Supplementary note: sequence changes in a nanobody modelled against the putative HNHc nuclease of Levilactobacillus

The target is a putative HNHc nuclease from Levilactobacillus, and the binder is a nanobody. The site poses a mixed chemical problem. Its helices and loops present a greasy, aromatic surface of phenylalanine, tyrosine, alanine and glycine, and around this lie several arginines, a glutamine and an exposed tryptophan. A binder must therefore bury nonpolar side chains in one place and satisfy charge and hydrogen bonds close by. All structures here are computed, and the effect of each change is inferred from how a structure prediction model rates the interface; nothing is measured.

Target sequence: MQLFLPVEKDPDGKLLINLSDVDPPTRRIIAGNVGQLAEIKFDDGRHISADQRKKVFALLHEIDRWSGNYVMDVTEHQMKYMFLRQRGLYEEFSLSNCSLEMASRFIEFLLGFCFAYNVPIATKVVDSIREQYGWDMYCLRYHCCMICGAHADIAHVHAVGIGRNRQTISHIGNYVMALCRKHHQEQHSKGIVTFMQDNQLKGVKVTSEVAKMLKLGNWRQEQGEDVEV
Starting nanobody sequence: EVQLVESGGGLVQTGGSLRLSCTASGSIEFFAEMGWYRQVPGTQYELVAGITARGGIEYEDSVKGRFTISRDNAKNTLYLQMNSLKPEDTGMYYCAGQGIGSFSDSWGQGTQVTVSS

This is the structural model for those sequences.
């Protein structure tokens, strides 16, 4: 359950949420969950930045070309519709003044759409988005090179990155990247540190969630190399 | 974000049939991919059947020809029709999917399928 409610201050330093405008069925569910953990996110009043707008319209342009619409307004409305419907939302938002968080989630959605539908993304757009909005995770999930977008295998980075306890490295300190054959060969010839610096890469830490994603996602790839985890 | 709930499991004799349902709290047509997974206790999850946003379908080899995955976007429901069930099909069956713009899979709590000899 997700609610958008104003937070009021309390003289005792507690935060108060006024439920008087919440429908009675929802209010009953909340009352039944008192004492459970809740996540609270605050709107910090920031709005979409010029940089975020550039990224949104760059991705919409790629989608527009791929779809054959060639009418940005149509593509924008189609993508906003899908984004809102996926979240069960019906309120419009404006790319001129939406919240910074809304803009970030919309960029993540547009990028996810591009991966799910094989929308080609120009190299300069990739460079502006890399290591943001889930680019690395999408590349791992879809086996796309983090540098160039070509078909990739999952490569270990810092397989012994801790170097002090080899029995625990695969569980905690291992990082992975999705690299095409060309960039994997470059990594081997330059060494990992120089390669990552030259390409401004960080890799993705192998958490339990990442390991699960990689194991359960094998059916998504046509040519499989499993990640050692 | 999106909640998935499985139903339709149960006890069935060898050669019988079951239909599993997975109902989503949001629109399933905006999942990049959805699938059915199964686990026998002490083993890893295995994909049973998957369907992508573009309609691509994959089956695990041992269930091809016996199981059929489908979806009903109007009901926000993913189905698994399981025919000619074997004892080897016994396990906990999970519905899972990845929404467009999501980095983690959504998983249901599972439904038990038990095939008796």
């Amino acid at each position: 359950m997700q609610l958008f409610l104003p937070v009021e201050k309390d003289p005792d330093g507690k935060l108060l949420i006024n439920l008087s405008d919440v429908d009675p069925p929802t209010r009953r569910i909340i009352a039944g969950n008192v004492g459970q953990l809740a996540e609270i996110k605050f709107d910090d009043g920031r709005h979409i930045s010029a940089d975020q707008r550039k990224k949104v319209f760059a991705l919409l342009h790629e989608i527009d070309r791929w779809s054959g619409n060639y009418v940005m307004d149509v593509t924008e409305h189609q993508m906003k519709y899908m984004f809102l419907r996926q979240r069960g939302l019906y309120e419009e938002f404006s790319l001129s003044n939406c919240s910074l968080e809304m803009a970030s989630r919309f960029i993540e959605f547009l990028l996810g759409f591009c991966f799910a539908y094989n929308v080609p993304i120009a190299t300069k757009v990739v460079d502006s988005i890399r290591e943001q909005y889930g680019w690395d995770m999408y590349c791992l999930r879809y086996h796309c090179c983090m540098i160039c977008g070509a078909h990739a295998d999952i490569a270990h980075v810092h397989a012994v990155g801790i170097g002090r306890n080899r029995q625990t490295i695969s569980h905690i300190g291992n990082y992975v990247m999705a690299l095409c054959r060309k960039h994997h060969q470059e990594q081997h010839s330059k060494g990992i540190v120089t390669f990552m610096q030259d390409n401004q890469l960080k890799g993705v830490k192998v958490t339990s969630e990442v390991a699960k994603m990689l194991k359960l996602g094998n059916w998504r790839q046509e040519q499989g190399e499993d990640v050692e985890v | 974000e999106v909640q998935l709930v499985e139903s339709g499991g149960g006890l069935v004799q060898t050669g019988g049939s079951l239909r599993l349902s997975c109902t989503a709290s949001g629109s399933i047509e905006f999942f990049a991919e959805m699938g059915w997974y199964r686990q026998v206790p002490g083993t890893q999850y295995e994909l049973v059947a998957g369907i992508t946003a573009r309609g691509g379908i994959e089956y695990e080899d041992s269930v091809k020809g016996r199981f059929t995955i489908s979806r009903d976007n109007a009901k926000n429901t993913l189905y698994l029709q399981m025919n000619s069930l074997k004892p080897e099909d016994t396990g906990m069956y999970y519905c899972a999917g990845q929404g467009i713009g999501s980095f983690s899979d959504s998983w249901g709590q599972g439904t038990q399928v038990t095939v008796s000899s």

Residues are numbered sequentially along each chain, not by an antibody scheme. In the starting model, binder Ile100 (CDR3) lies against target Phe109, Gly112 and Phe113, binder Arg54 (CDR2) hydrogen-bonds to the backbone of target Ala116, and binder Glu33 (CDR1) forms salt bridges with target Arg141 and Arg220. Each trial is compared with the working design, meaning the best design so far.

Trial 1. The change is p.Ser102Asp, in CDR3. There is reason to expect that it makes binding to the target neither stronger nor weaker, so the working design stays as it is. Ser102 has only a marginal contact with target Tyr138, and Asp102 has an equally marginal one with target Gln86. Elsewhere, binder Arg54 gains packing against Ala116 while the backbone of binder Phe30 loses its hydrogen bond to Gln86. A side chain with so little contact probably has little to offer in either form.

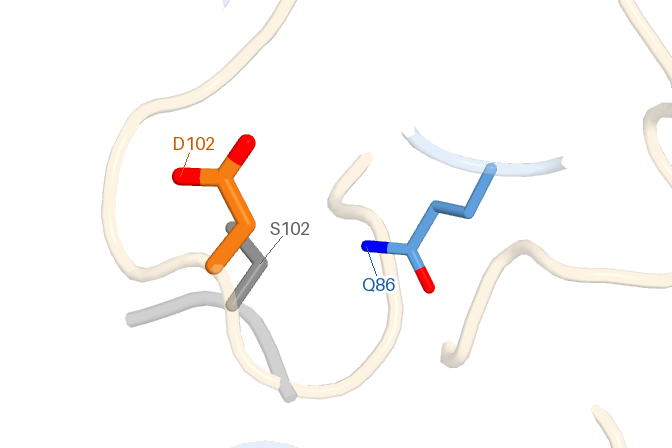
Close-up of p.Ser102Asp near target Gln86, with the old side chain in gray, the new one in orange and the target's residues in blue. Only one of the repeated predictions is pictured each time, with dashes for its possible hydrogen bonds; the text goes by what most predictions agree on, which may be fewer bonds.

Trial 2. The change is p.Phe30Ser, in CDR1. The predicted affinity conferred by p.Phe30Ser exceeds that of the working design, and the change is carried forward. Phe30 packs on target Met82, Arg85 and Gln86, and its backbone hydrogen-bonds to Gln86. Ser30 keeps the backbone bond and the packing on Gln86 but gives up Met82 and Arg85. In the new model, binder Val2 also packs on Gln86, and binder Ala53 and Ile100 both reach Ala116. One possible reading is that the smaller residue lets its neighbours settle closer to the target.

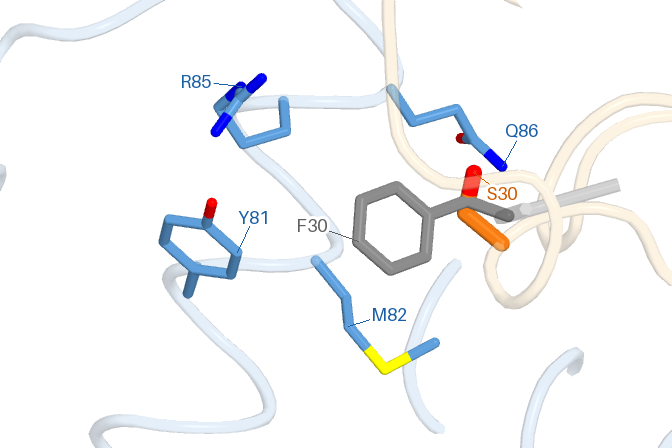
Close-up of p.Phe30Ser with target Tyr81, Met82, Arg85 and Gln86.

Trial 3. Two changes in CDR1 are made together, p.Ser30Gly and p.Ala32Val. The double variant, modelled in complex with the target, is seemingly a much weaker binder, and the working design is kept. Gly30 retains the backbone hydrogen bond to Gln86 but has no side chain to pack there. Val32 gains packing on target Ala116, where Ala32 makes only slight contacts. The whole pose shifts: binder Glu33 loses its salt bridge with Arg141, binder Asp105 gains one, and binder Ala53 leaves Ala116 and Tyr117. The bulkier Val32 may push the loop out of place, but the trial cannot separate the two changes.

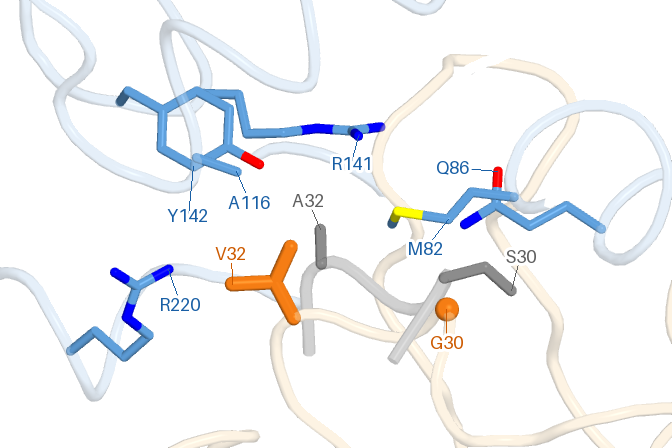
Close-up of p.Ser30Gly and p.Ala32Val with target Met82, Gln86, Ala116, Arg141, Tyr142 and Arg220.

Trial 4. The change is p.Arg54Tyr, in CDR2. There is reason to expect that it makes binding to the target much weaker, and it is not kept. In the working design, the Arg54 side chain hydrogen-bonds to the backbone of target Phe115 and Ala116 and packs on Tyr117 and Asn118. Tyr54 keeps only the packing on Tyr117, and binder Val2 loses its contact with Gln86. The likeliest cause is the loss of the hydrogen bonds, which aromatic stacking area does not replace.

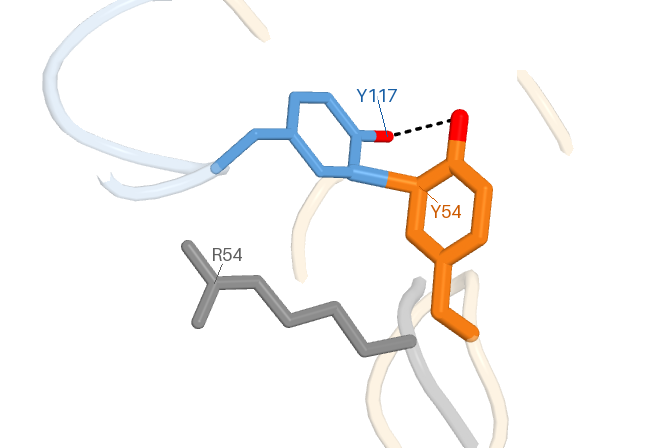
Close-up of p.Arg54Tyr with target Tyr117, the old binder laid onto the new pose.

Trial 5. Two changes are made together, p.Glu29Leu in CDR1 and p.Gln98Glu in CDR3. The predicted affinity conferred by the pair exceeds that of the working design, and both are carried forward. Glu29 touches the target through a backbone hydrogen bond to Tyr117; Leu29 keeps that bond and adds packing on target Met82. Gln98 hydrogen-bonds to and packs on target Arg141, whereas Glu98 forms a salt bridge with it. The pose shifts, and binder Glu33 no longer packs on Arg220. A nonpolar contact with methionine and an acid facing an arginine are both sensible gains, but the credit cannot be divided between them.

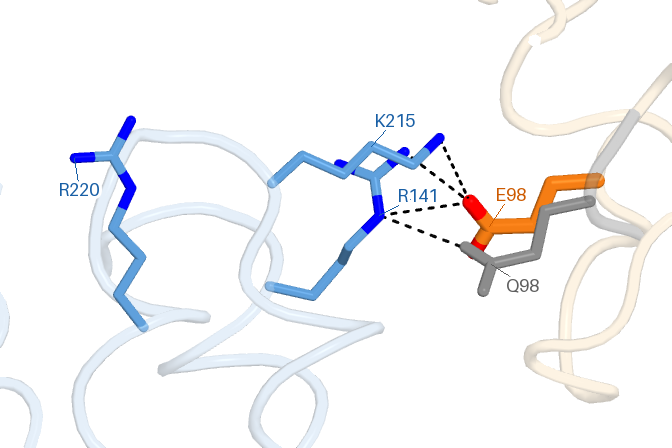
Close-up of p.Gln98Glu with target Arg141, Lys215 and Arg220.

Trial 6. The change is p.Arg54Lys, in CDR2. This variant, modelled in complex with the target, is seemingly a weaker binder, and Arg54 stays. Lys54 still packs on Tyr117 and Asn118, but the hydrogen bonds to the backbone of Phe115 and Ala116 are gone. New packing of binder Ser30 on Gln86 and binder Glu33 on Arg220 does not make up the difference. Lysine keeps the positive charge, so charge alone appears not to be what this position supplies.

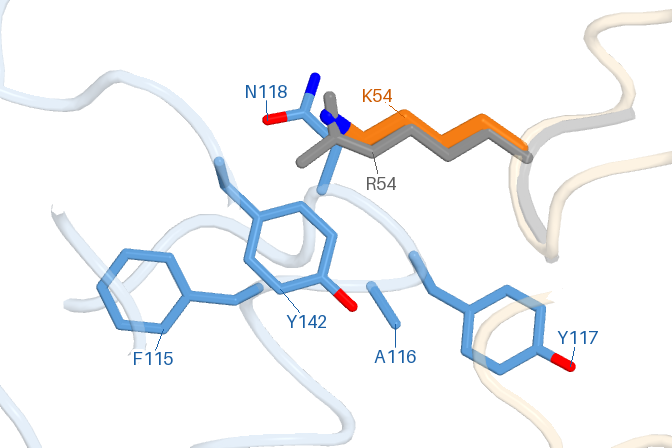
Close-up of p.Arg54Lys with target Phe115, Ala116, Tyr117, Asn118 and Tyr142.

Trial 7. The change is p.Gly99Arg, in CDR3. There is reason to expect that it makes binding to the target stronger, and it is carried forward. Gly99 sits beside target Gln86 with almost no contact. Arg99 packs on that glutamine, and binder Ser30 now also packs on target Phe109. The simplest inference is that a long, polar side chain covers a polar residue that glycine leaves exposed.

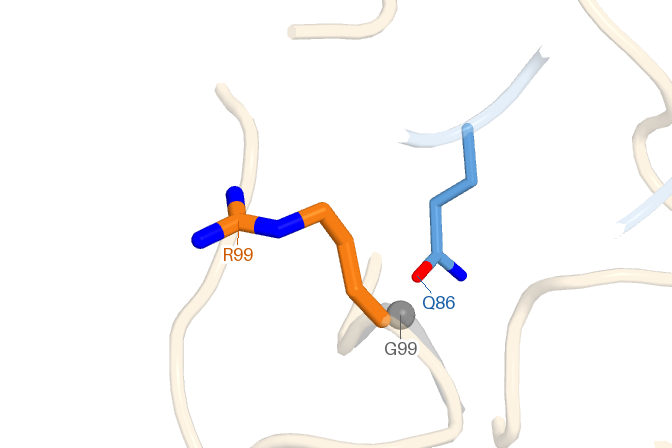
Close-up of p.Gly99Arg with target Gln86.

Trial 8. Two changes are made together, p.Ala53Leu in CDR2 and p.Ile100Glu in CDR3. The predicted affinity conferred by the pair trails that of the working design by a wide margin, and neither is kept. Ala53 packs on target Ala116 and Tyr117. Ile100 packs on Phe109, Gly112, Phe113, Ala116 and Tyr117, and its backbone hydrogen-bonds to Gln86. The model cannot place Leu53 or Glu100 with any confidence, so no new contacts can be read. Putting a charged acid into a greasy pocket is a probable cause, though the larger Leu53 may contribute.

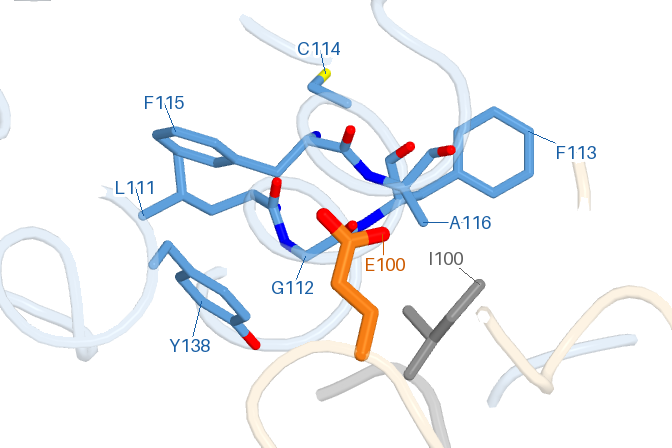
Close-up of p.Ile100Glu with target Leu111, Gly112, Phe113, Cys114, Phe115, Ala116 and Tyr138, the variant laid onto the earlier design's pose.

Trial 9. Two changes are made together, p.Gly35Asp in CDR1 and p.Gly50Arg in CDR2. The double variant, modelled in complex with the target, is seemingly no different as a binder, and the working design stands. Neither glycine has a steady contact with the target, and Asp35 gains none. The Arg50 side chain hydrogen-bonds to the backbone of target Leu216 and packs on Trp219, while the pose shifts. The contacts do not show why these additions bring no predicted benefit.

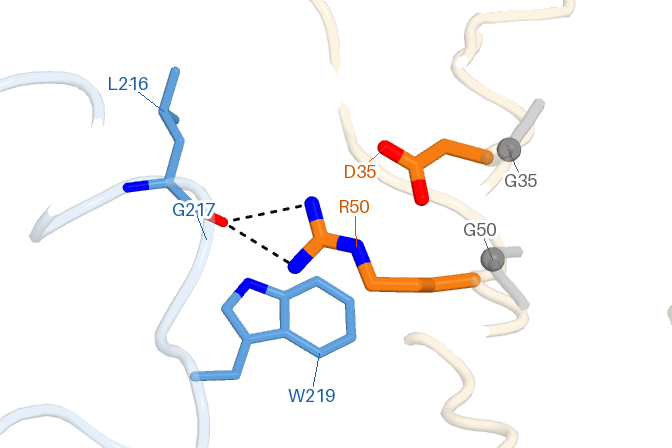
Close-up of p.Gly50Arg and p.Gly35Asp with target Leu216, Gly217 and Trp219.

Trial 10. The change is p.Glu58Tyr, in CDR2. There is reason to expect that it makes binding to the target neither stronger nor weaker, so Glu58 remains. Glu58 packs on target Trp219; Tyr58 does the same and adds Arg220, in a somewhat shifted pose. Both residues can lie against the tryptophan, which may be why the exchange is neutral.

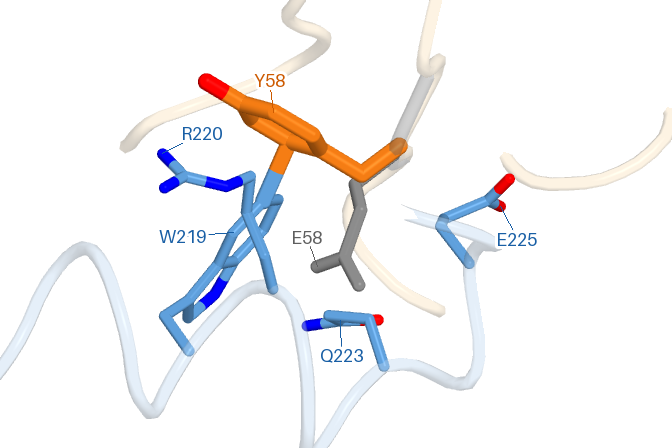
Close-up of p.Glu58Tyr with target Trp219, Arg220, Gln223 and Glu225, the old binder laid onto the new pose.

Trial 11. The change is p.Gly26Asp, in CDR1. The predicted affinity it confers trails that of the working design by a wide margin, and Gly26 is retained. Gly26 makes only a slight contact with target Arg85, whereas Asp26 packs on that arginine and forms a salt bridge with it. Meanwhile binder Val2 loses its backbone-to-backbone hydrogen bond with Gln86, and binder Ser30 loses Phe109, though binder Thr52 gains Trp219. The new salt bridge seems to cost more in neighbouring contacts than it returns.

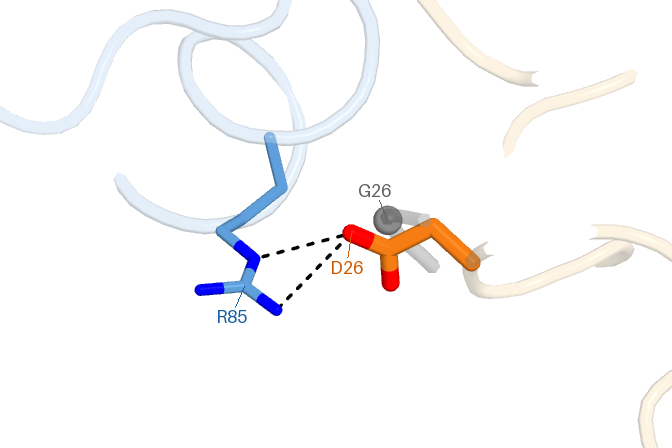
Close-up of p.Gly26Asp with target Arg85.

Trial 12. The change is p.Glu98Ile, in CDR3. This variant, modelled in complex with the target, is seemingly a weaker binder, and Glu98 is kept. Glu98 holds a salt bridge with target Arg141, while Ile98 has only slight contact with Arg141 and Leu216. Binder Ser30 also loses its packing on Phe109. An uncharged side chain cannot pair with the arginine, which probably accounts for much of the loss.

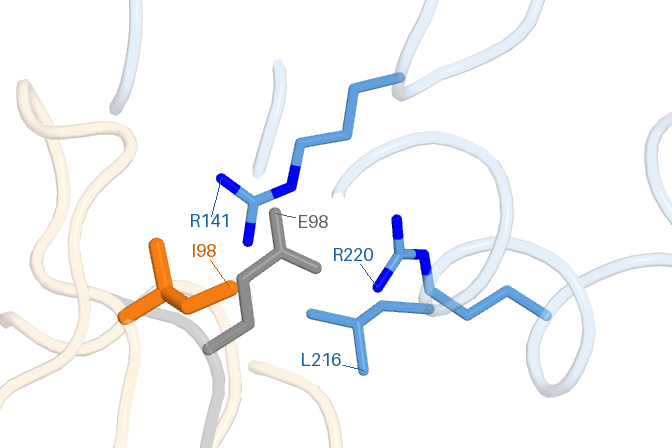
Close-up of p.Glu98Ile with target Arg141, Leu216 and Arg220.

Trial 13. The change is p.Arg54Leu, in CDR2. There is reason to expect that it makes binding to the target much weaker, and Arg54 stays. Leu54 still packs on Tyr117 and Asn118 but cannot hydrogen-bond to the backbone of Phe115 and Ala116. The pose shifts, and binder Ile100 loses its packing on Tyr117. As with tyrosine and lysine at this position, packing survives at least in part and the hydrogen bonds do not.

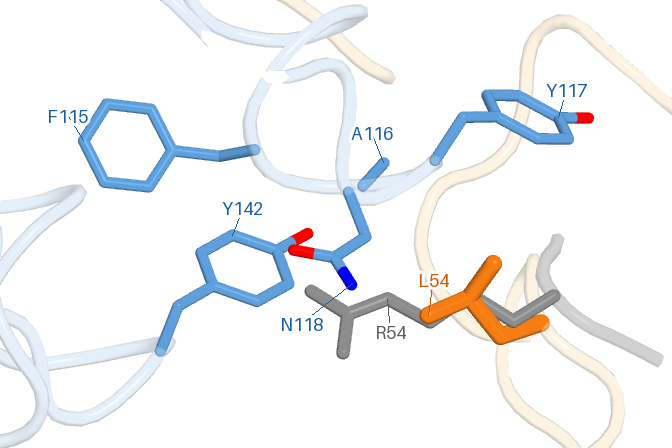
Close-up of p.Arg54Leu with target Phe115, Ala116, Tyr117, Asn118 and Tyr142.

Trial 14. The change is p.Gly26Lys, in CDR1. The predicted affinity it confers trails that of the working design by a wide margin, and Gly26 is retained. The model gives Lys26 no reliable position, so its contacts cannot be compared with the slight one Gly26 makes to Arg85. Lysine would bring like charge towards that arginine, but aspartate, with the opposite charge, also does badly here. Intolerance of any sizeable side chain fits both results better.

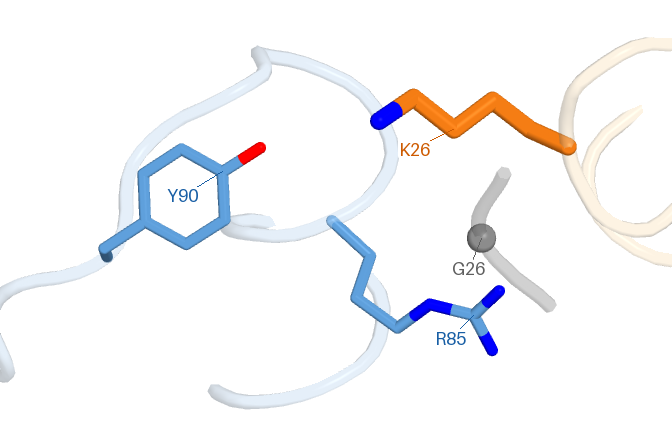
Close-up of p.Gly26Lys with target Arg85 and Tyr90.

The best design overall is the one reached in trial 7. It carries p.Glu29Leu, p.Phe30Ser, p.Gln98Glu and p.Gly99Arg, and is predicted to bind far more strongly than the starting nanobody.

Final nanobody sequence: EVQLVESGGGLVQTGGSLRLSCTASGSILSFAEMGWYRQVPGTQYELVAGITARGGIEYEDSVKGRFTISRDNAKNTLYLQMNSLKPEDTGMYYCAGERIGSFSDSWGQGTQVTVSS

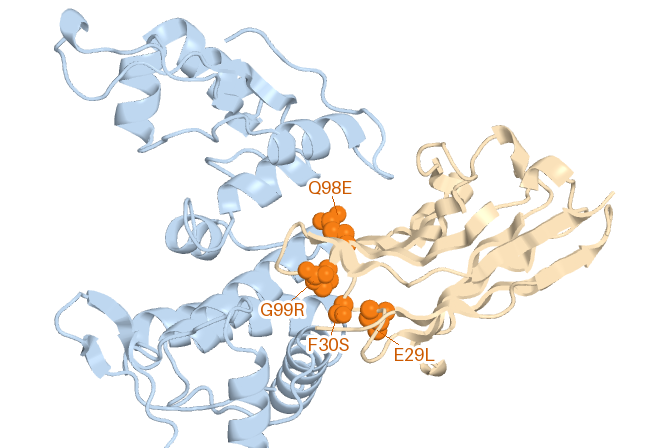
The whole final complex, with the target in pale blue, the binder in pale orange and the side chains that differ from the start as orange spheres.

What the predictions favor at this site is a nonpolar centre ringed by well-aimed polar groups. Position 54 calls for arginine, whose side chain reaches the backbone of target Phe115 and Ala116; lysine, leucine and tyrosine are all predicted to be weaker. Position 98 favors an acid facing target Arg141: isoleucine is predicted to be worse, though the advantage of glutamate over glutamine is seen only alongside Leu29. Glu33, never varied here, also pairs with Arg141 and with Arg220.

Position 100 suits a nonpolar residue such as isoleucine against Phe109, Gly112 and Phe113, and an acid there is best avoided, with the caveat that it was tried only together with Leu53. Position 99 benefits from an arginine lying over Gln86. Position 30 prefers serine to phenylalanine, while glycine there is untested on its own. Leu29 offers a plausible nonpolar contact with Met82, but its separate value is unknown. Position 26 should remain glycine, even though a salt bridge with Arg85 looks tempting. Positions 58 and 102 tolerate the changes tried, so they offer little leverage on predicted binding. The broader lesson is that a new contact helps only if the contacts around it survive.